Redesigning a small binder against a bacterial cupin, one mutant at a time

The target is a cupin from bacteria, possibly one domain of a longer protein: MRANLFADIPGVLAEERFDTLVEGSAFRLERIVSTGQATPPGEWLVQSRAEWVAVLAGSAAVRFEDERDESELRPGDWLYIAANRRHRVEWTDVERPTVWLALHFDAADATP
The starting design is a minibinder of 76 residues: QSFRFLYDPKLSDEETAERIAEAFEGNVSEGQKGHLLKLLRRKASEPRFKRIIELLLERFKNDPEKRAIIEEVKAQ

The predicted pose of the binder on its target:
């Protein structure tokens, strides 16, 4: 059965929407929909898993604590966020939904 | 803490202006302030936002730094 990452995109949400697409013991693939949400002032996101994340629609800005400038993401742009690297979403597009595709995985087991 | 309120038809111009003023008074990050300014520049030609910009100029009449920021938005 075929599915589409742009199906059923809400125009406005109180909170970001997270939809798990595929999940295993060592990974999770999810779609995220943002409609203007951002990381609260003074807060940093940190996760024990590495993350590969792409913007497929809309736009957003991500800032790493260890970098001076934010990274602006437009459709087709992606970031690799290493495990435990502190980051924040500075803003997400308020004029159209931002659709993210995020893969979370256990990077520490990667080398043969 | 999104800037979606800029698009909320239920907010008065005064309520909208006050939320913008609160953001410039340090309620958001520098990246978020930059995004807010970008949005305001895009909306500056809309009749509703011409009034909101005048409300902000009055709100910051005794704050030269913030007034200058709003004047720059108006000039776009």
Every structure here was modelled, and every effect on binding was judged in silico from how a model scored the interface; nothing was measured at the bench.

The first mutant carried R4->P, in the loop near the binder's N-terminus. In the starting design, R4 lay against V12 and V94 of the target, and its side chain hydrogen-bonded to the backbone of V94. Introducing R4->P was predicted to lower binding to the target, and by a wide margin, so the starting design remained the current lead. The model gave no trustworthy pose for P4, so its contacts can't be described. A likely reason is that proline has no polar side chain to replace the arginine's hydrogen bond.

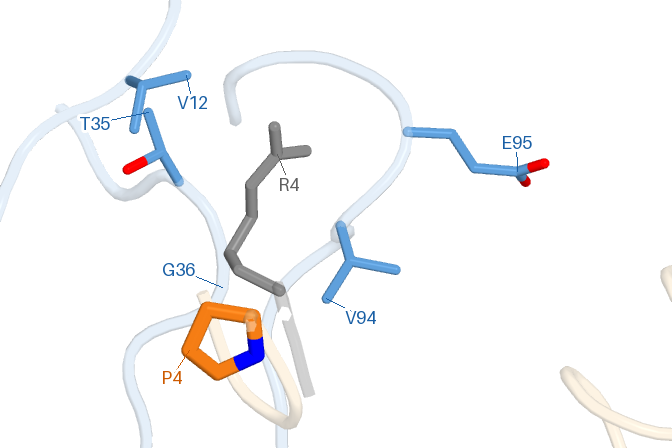
R4->P laid onto the earlier design's pose, with the old side chain in gray, the new one in orange and target residues including V12, G36 and V94 in blue. In every panel, a dashed line is a polar contact in that particular model; some don't hold up in repeat predictions, and the text doesn't count them.

Next came G31->Y, on the binder's second helix. G31 sat close to the target's E70, E90 and W91 but made only slight contact with them. The binder bearing this substitution was predicted to engage the target less tightly than the current lead did, and G31 stayed. Again there was no reliable pose to read. Glycine has no side chain, so one plausible problem is finding room for a large ring where the helix runs close to the target.

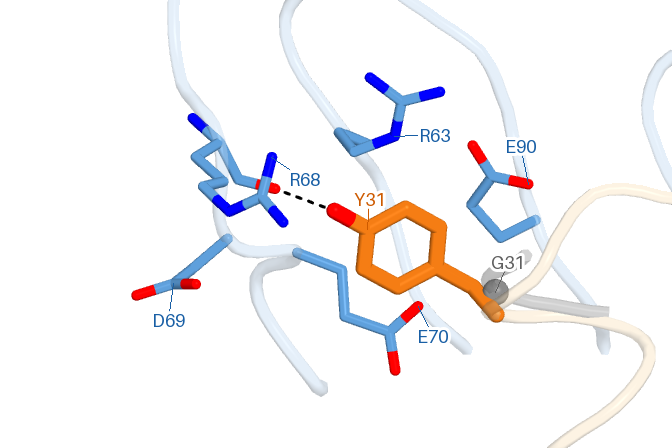
Close-up of G31->Y with target residues R63, R68, D69, E70 and E90.

The third mutant changed two neighbors on that helix, G31->N and Q32->R. G31 was as before, near the target but hardly engaged. Q32 did more: it lay against the target's E90, and its side chain hydrogen-bonded to the backbone of E90. With both substitutions in place, the association of this binder with the target seemed, by prediction, to deteriorate severely. Neither was carried forward. The model offered no dependable pose, and the pair was not separated, so the loss can't be assigned to either one. Arginine's positive charge might have been expected to suit E90, so charge alone doesn't explain the result.

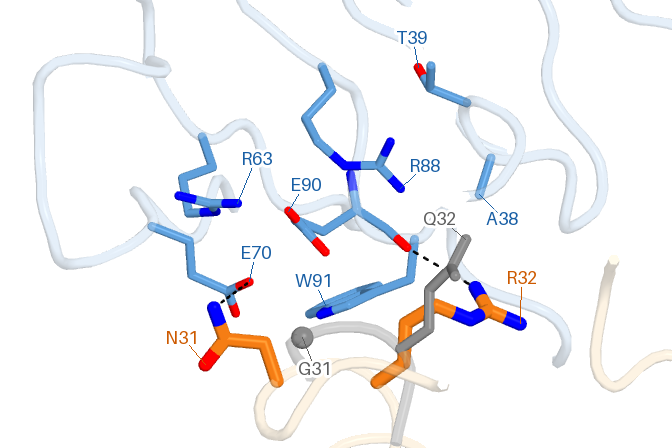
Close-up of G31->N and Q32->R with target residues including E70, E90 and W91.

We then moved to the loop just before helix 2, with S29->T. S29 made a single hydrogen bond to the target's E90. Grafting S29->T onto the current lead was predicted to improve its grip on the target, so T29 was carried forward. The new residue kept the hydrogen bond to E90 and also rested against P41. Threonine is serine with an extra methyl group, and that small nonpolar addition probably suits the proline.

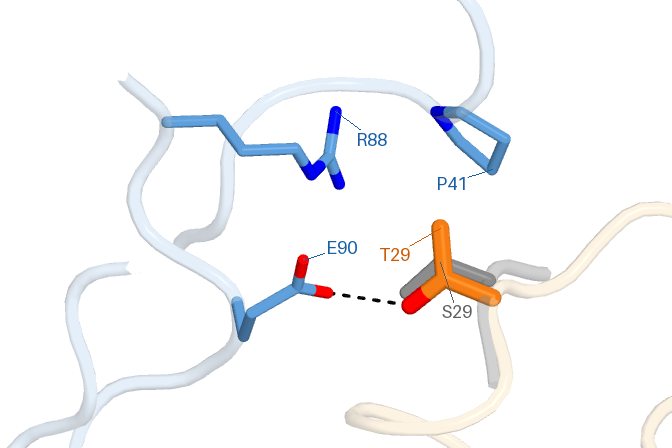
Close-up of S29->T with target residues P41, R88 and E90.

The substitution H35->I came next, on helix 2. H35 lay against the target's W91. H35->I on the binder: predicted binding far down vs. the current lead, and H35 was kept. No confident placement came back for I35. Isoleucine is greasy enough to sit near a tryptophan, but it is neither aromatic nor polar, and the loss of one or both of those features may be what hurt.

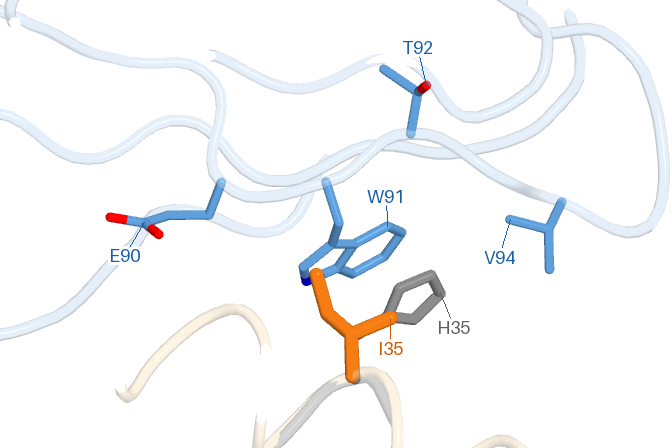
H35->I laid onto the earlier design's pose, with target residues E90, W91, T92 and V94.

Back at the N-terminal loop, the next mutant was S2->N. S2 lay against the target's G36. When you put S2->N into the binder, predicted affinity for the target rose, and N2 joined T29 in the current lead. The contact list hardly moved, though: N2 lay against G36 just as serine had. Asparagine is larger and has a polar amide, but the listed contacts don't show why it did better.

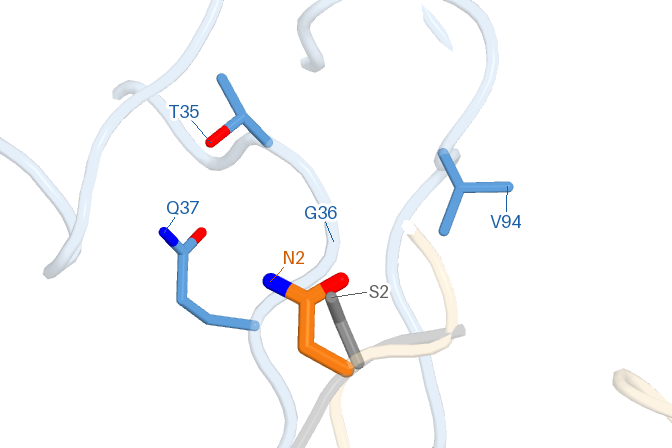
Close-up of S2->N with target residues T35, G36, Q37 and V94.

The next mutant paired F3->Y in that loop with L39->S on helix 2. F3 had only a glancing contact with the target's V94, while L39 packed against the same valine. Introducing the pair was predicted to lower binding to the target by a large margin, and neither was kept. The binder shifted in its modelled pose. Y3 settled against W91 and V94, and its backbone paired with the backbone of Q37. S39 touched and hydrogen-bonded to E95. F5, L6 and T29 gained packing contacts, but N2 left G36, and R4 and Y7 lost their hydrogen bonds. Serine is too small and polar to replace leucine's greasy contact with V94, which may be part of the story, but the two changes were never tested apart.

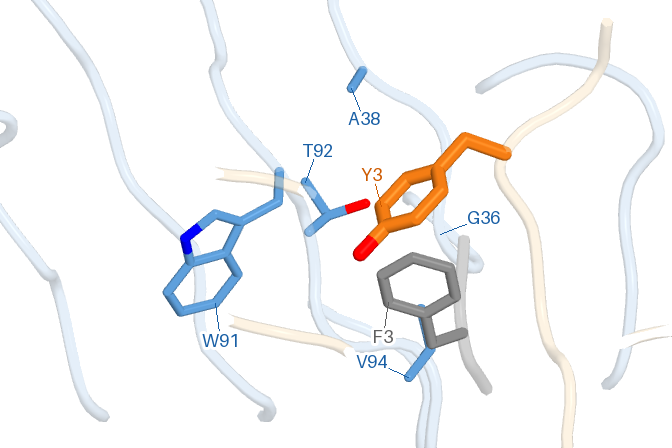
F3->Y in the new pose, with the old binder laid over it and target residues including G36, W91 and V94.

Y7->E followed, also in the N-terminal loop. Y7 touched the target's V94 and E95 and hydrogen-bonded to E95. The binder bearing Y7->E was predicted to engage the target less tightly than the current lead did, so the tyrosine stayed. The new glutamate sat close to E95. Two negative charges side by side repel, which is the likely reason.

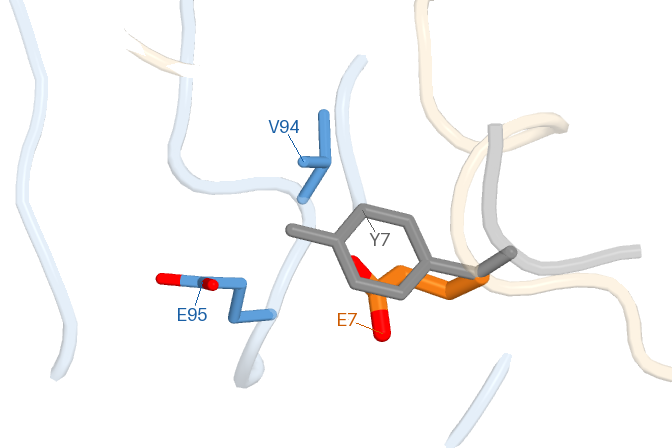
Close-up of Y7->E with target residues V94 and E95.

The loop before helix 2 was visited again with V28->I. V28 only grazed the target's P41. With V28->I, the association of this binder with the target seemed, by prediction, to hold, with no real difference either way. The current lead kept V28. I28 grazed P41 in the same way, so one extra carbon at the edge of the interface probably had little to act on.

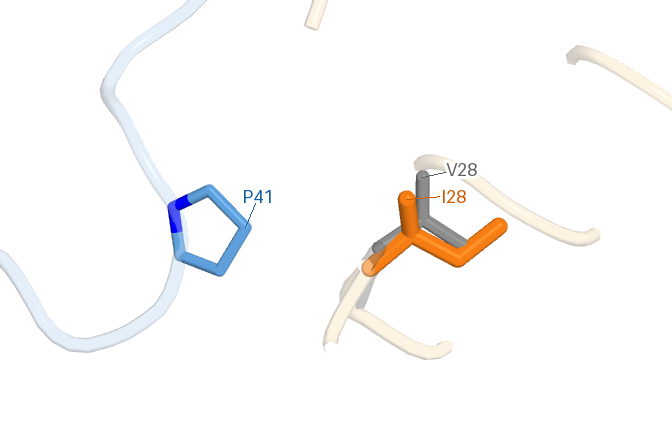
Close-up of V28->I with target residue P41.

Next, two loop residues changed together, R4->Y and Y7->F. In the current lead, R4 lay against the target's V12 and hydrogen-bonded to the backbone of V94, while Y7 touched V94 and E95 and hydrogen-bonded to E95. Grafting both onto the current lead was predicted to loosen its grip on the target greatly, and both were dropped. Y4 still lay against V12 and F7 still touched V94 and E95, but both hydrogen bonds were gone. N2 gained one to the backbone of T35. The likely reason is the lost polar contacts, though this mutant alone can't say which mattered more.

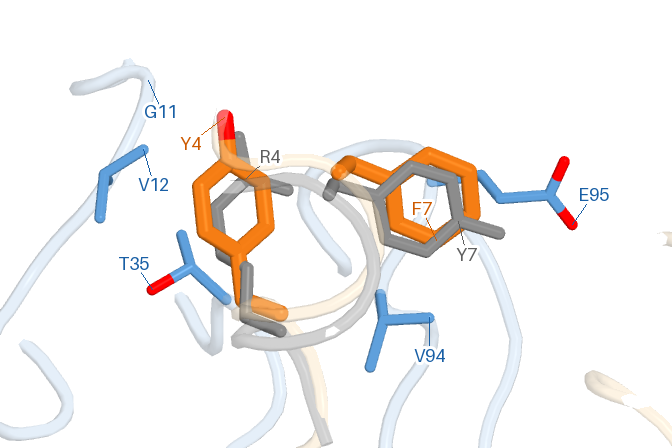
Close-up of R4->Y and Y7->F with target residues including V12, V94 and E95.

N27->F came next, one position before V28. N27 was barely in reach of the target's P41. N27->F on the binder: predicted binding down vs. the current lead, so N27 stayed. F27 came no closer to P41 than asparagine had. The contacts don't account for the loss.

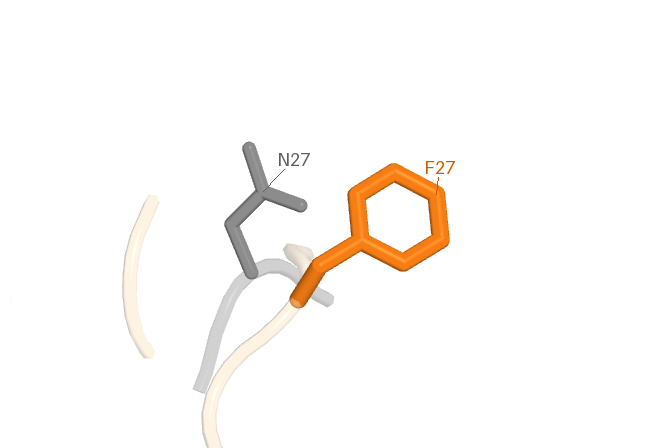
Close-up of N27->F, where no target residue is close enough to be drawn.

Then R4->Y was tried alone. R4 had the same contacts as before: V12, and the hydrogen bond to the backbone of V94. When you put R4->Y into the binder, predicted affinity for the target fell, and R4 was retained. Y4 kept V12 but not the hydrogen bond, whose loss probably explains the drop. The fall was smaller than when Y7->F came along, which suggests that losing the tyrosine's hydroxyl at position 7 carried a cost of its own.

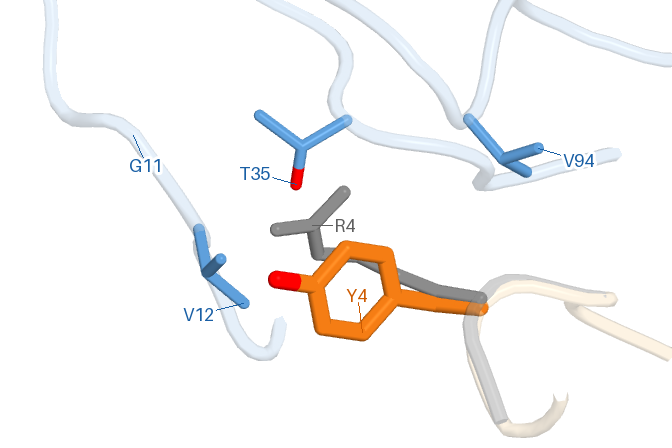
Close-up of R4->Y with target residues G11, V12, T35 and V94.

Position 35 came up again, this time as H35->Y. H35 still lay against the target's W91. Introducing H35->Y was predicted to raise binding to the target, and Y35 entered the current lead. The tyrosine stayed on W91, added contact with V94, and its side chain hydrogen-bonded to the backbone of V94. A ring that is both aromatic and polar seems to suit this spot, which also fits the poor showing of isoleucine.

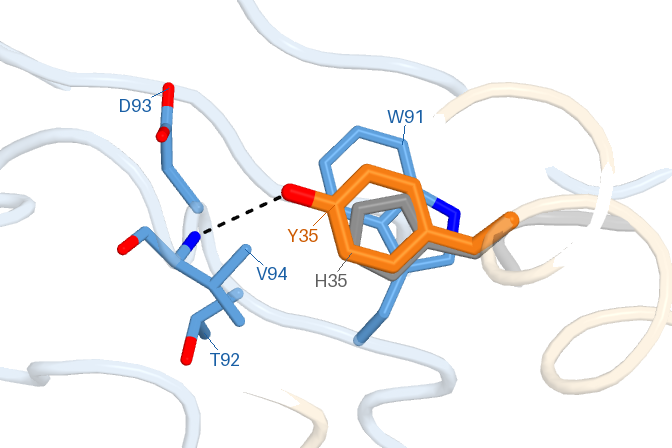
Close-up of H35->Y with target residues W91, T92, D93 and V94.

The next mutant combined K33->R and L39->Y on helix 2. K33 had no lasting contact with the target, and L39 packed against V94. The binder bearing both was predicted to engage the target more tightly than the current lead did, and both were carried forward. R33 also made no lasting contact. Y39 kept V94 and added E95, with a hydrogen bond to it. Elsewhere, Q1 picked up P40 and a backbone pairing with A38, and N2 moved from G36 to Q37, while R4 lost V12 and Y7 lost its hydrogen bond to E95. Tyrosine can be greasy toward V94 and polar toward E95, so L39->Y is the likelier contributor, but the two were not separated.

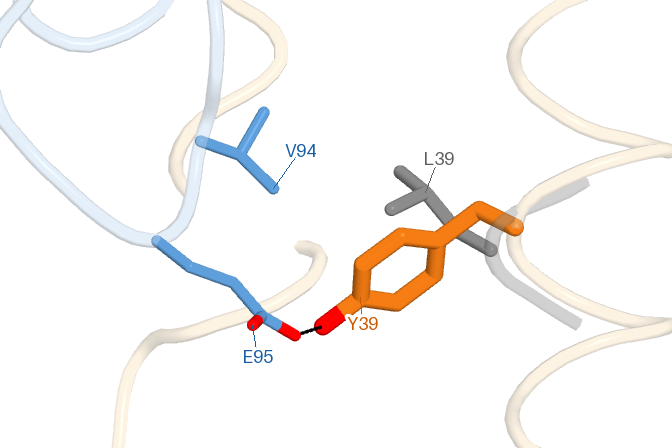
Close-up of L39->Y with target residues V94 and E95.

K38->E reversed a charge on the same helix. K38 formed a salt bridge with the target's E72. With K38->E, the association of this binder with the target seemed, by prediction, to deteriorate, and K38 remained. E38 made no lasting contact. Q1 let go of A38 and P40, the backbone bond to G36 passed from F3 to R4, and F3 and F5 gained packing on W91 and V12. Trading an attraction to E72 for a repulsion is the probable cause.

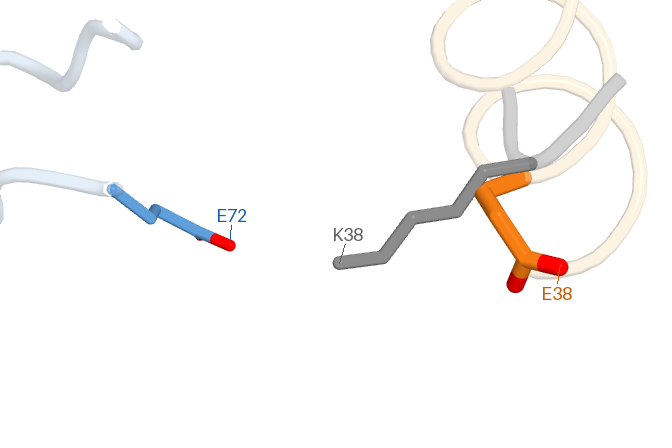
Close-up of K38->E with target residue E72.

The next mutant paired N2->Y with K38->V. N2 lay against the target's Q37, and K38 held its salt bridge with E72. Grafting both onto the current lead was predicted to loosen its grip on the target drastically, and neither was kept. There was no credible pose to inspect. Valine can't form a salt bridge, which may account for some of the loss, but the share due to N2->Y is unknown.

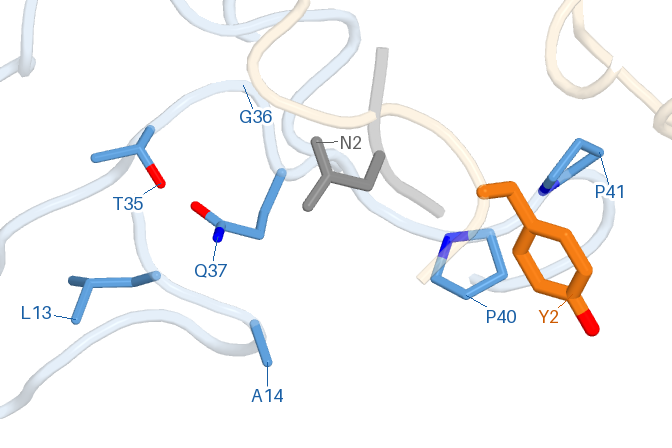
Close-up of N2->Y with target residues including G36, Q37 and P40.

That was the end of the series, and the lead going into that mutant was the best design overall. It carries S2->N, S29->T, K33->R, H35->Y and L39->Y, and is predicted to bind far better than the starting design: QNFRFLYDPKLSDEETAERIAEAFEGNVTEGQRGYLLKYLRRKASEPRFKRIIELLLERFKNDPEKRAIIEEVKAQ

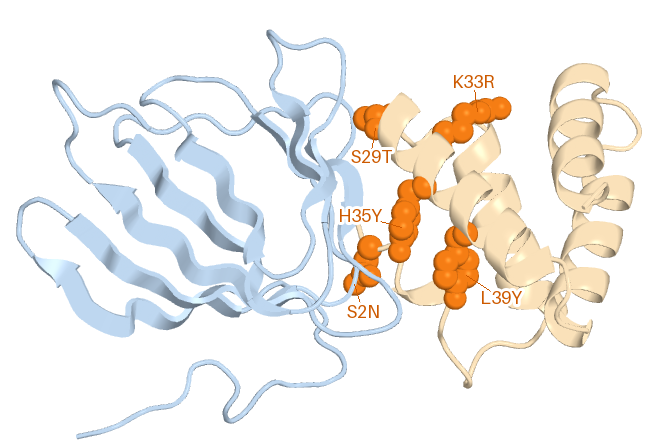
The whole final complex, with the target in pale blue, the binder in pale orange and the side chains that differ from the start as orange spheres.

So what does this cupin want from a binder, as far as the predictions go? They favor a helix that presents tyrosine at 35, toward W91 and V94, and probably tyrosine at 39, toward V94 and E95, though that one was tested only alongside K33->R. They favor a lysine at 38 to pair with E72. Glutamate there did worse, and valine did badly in company with N2->Y. Q32 reaches the backbones of T39 and E90 in the final model and is best left alone, and G31 should probably stay small.

In the loops, threonine at 29 suits P41 and E90, and asparagine at 2 was favored over serine for reasons the contacts don't show. Position 7 wants a tyrosine near V94 and E95, not an acid. Arginine at 4 was favored over proline and tyrosine in earlier leads, but it has no listed contact in the final model, so its role there is less certain. Above all, the predictions warn against placing negative charge beside the target's glutamates, and against giving up polar contacts for purely greasy ones.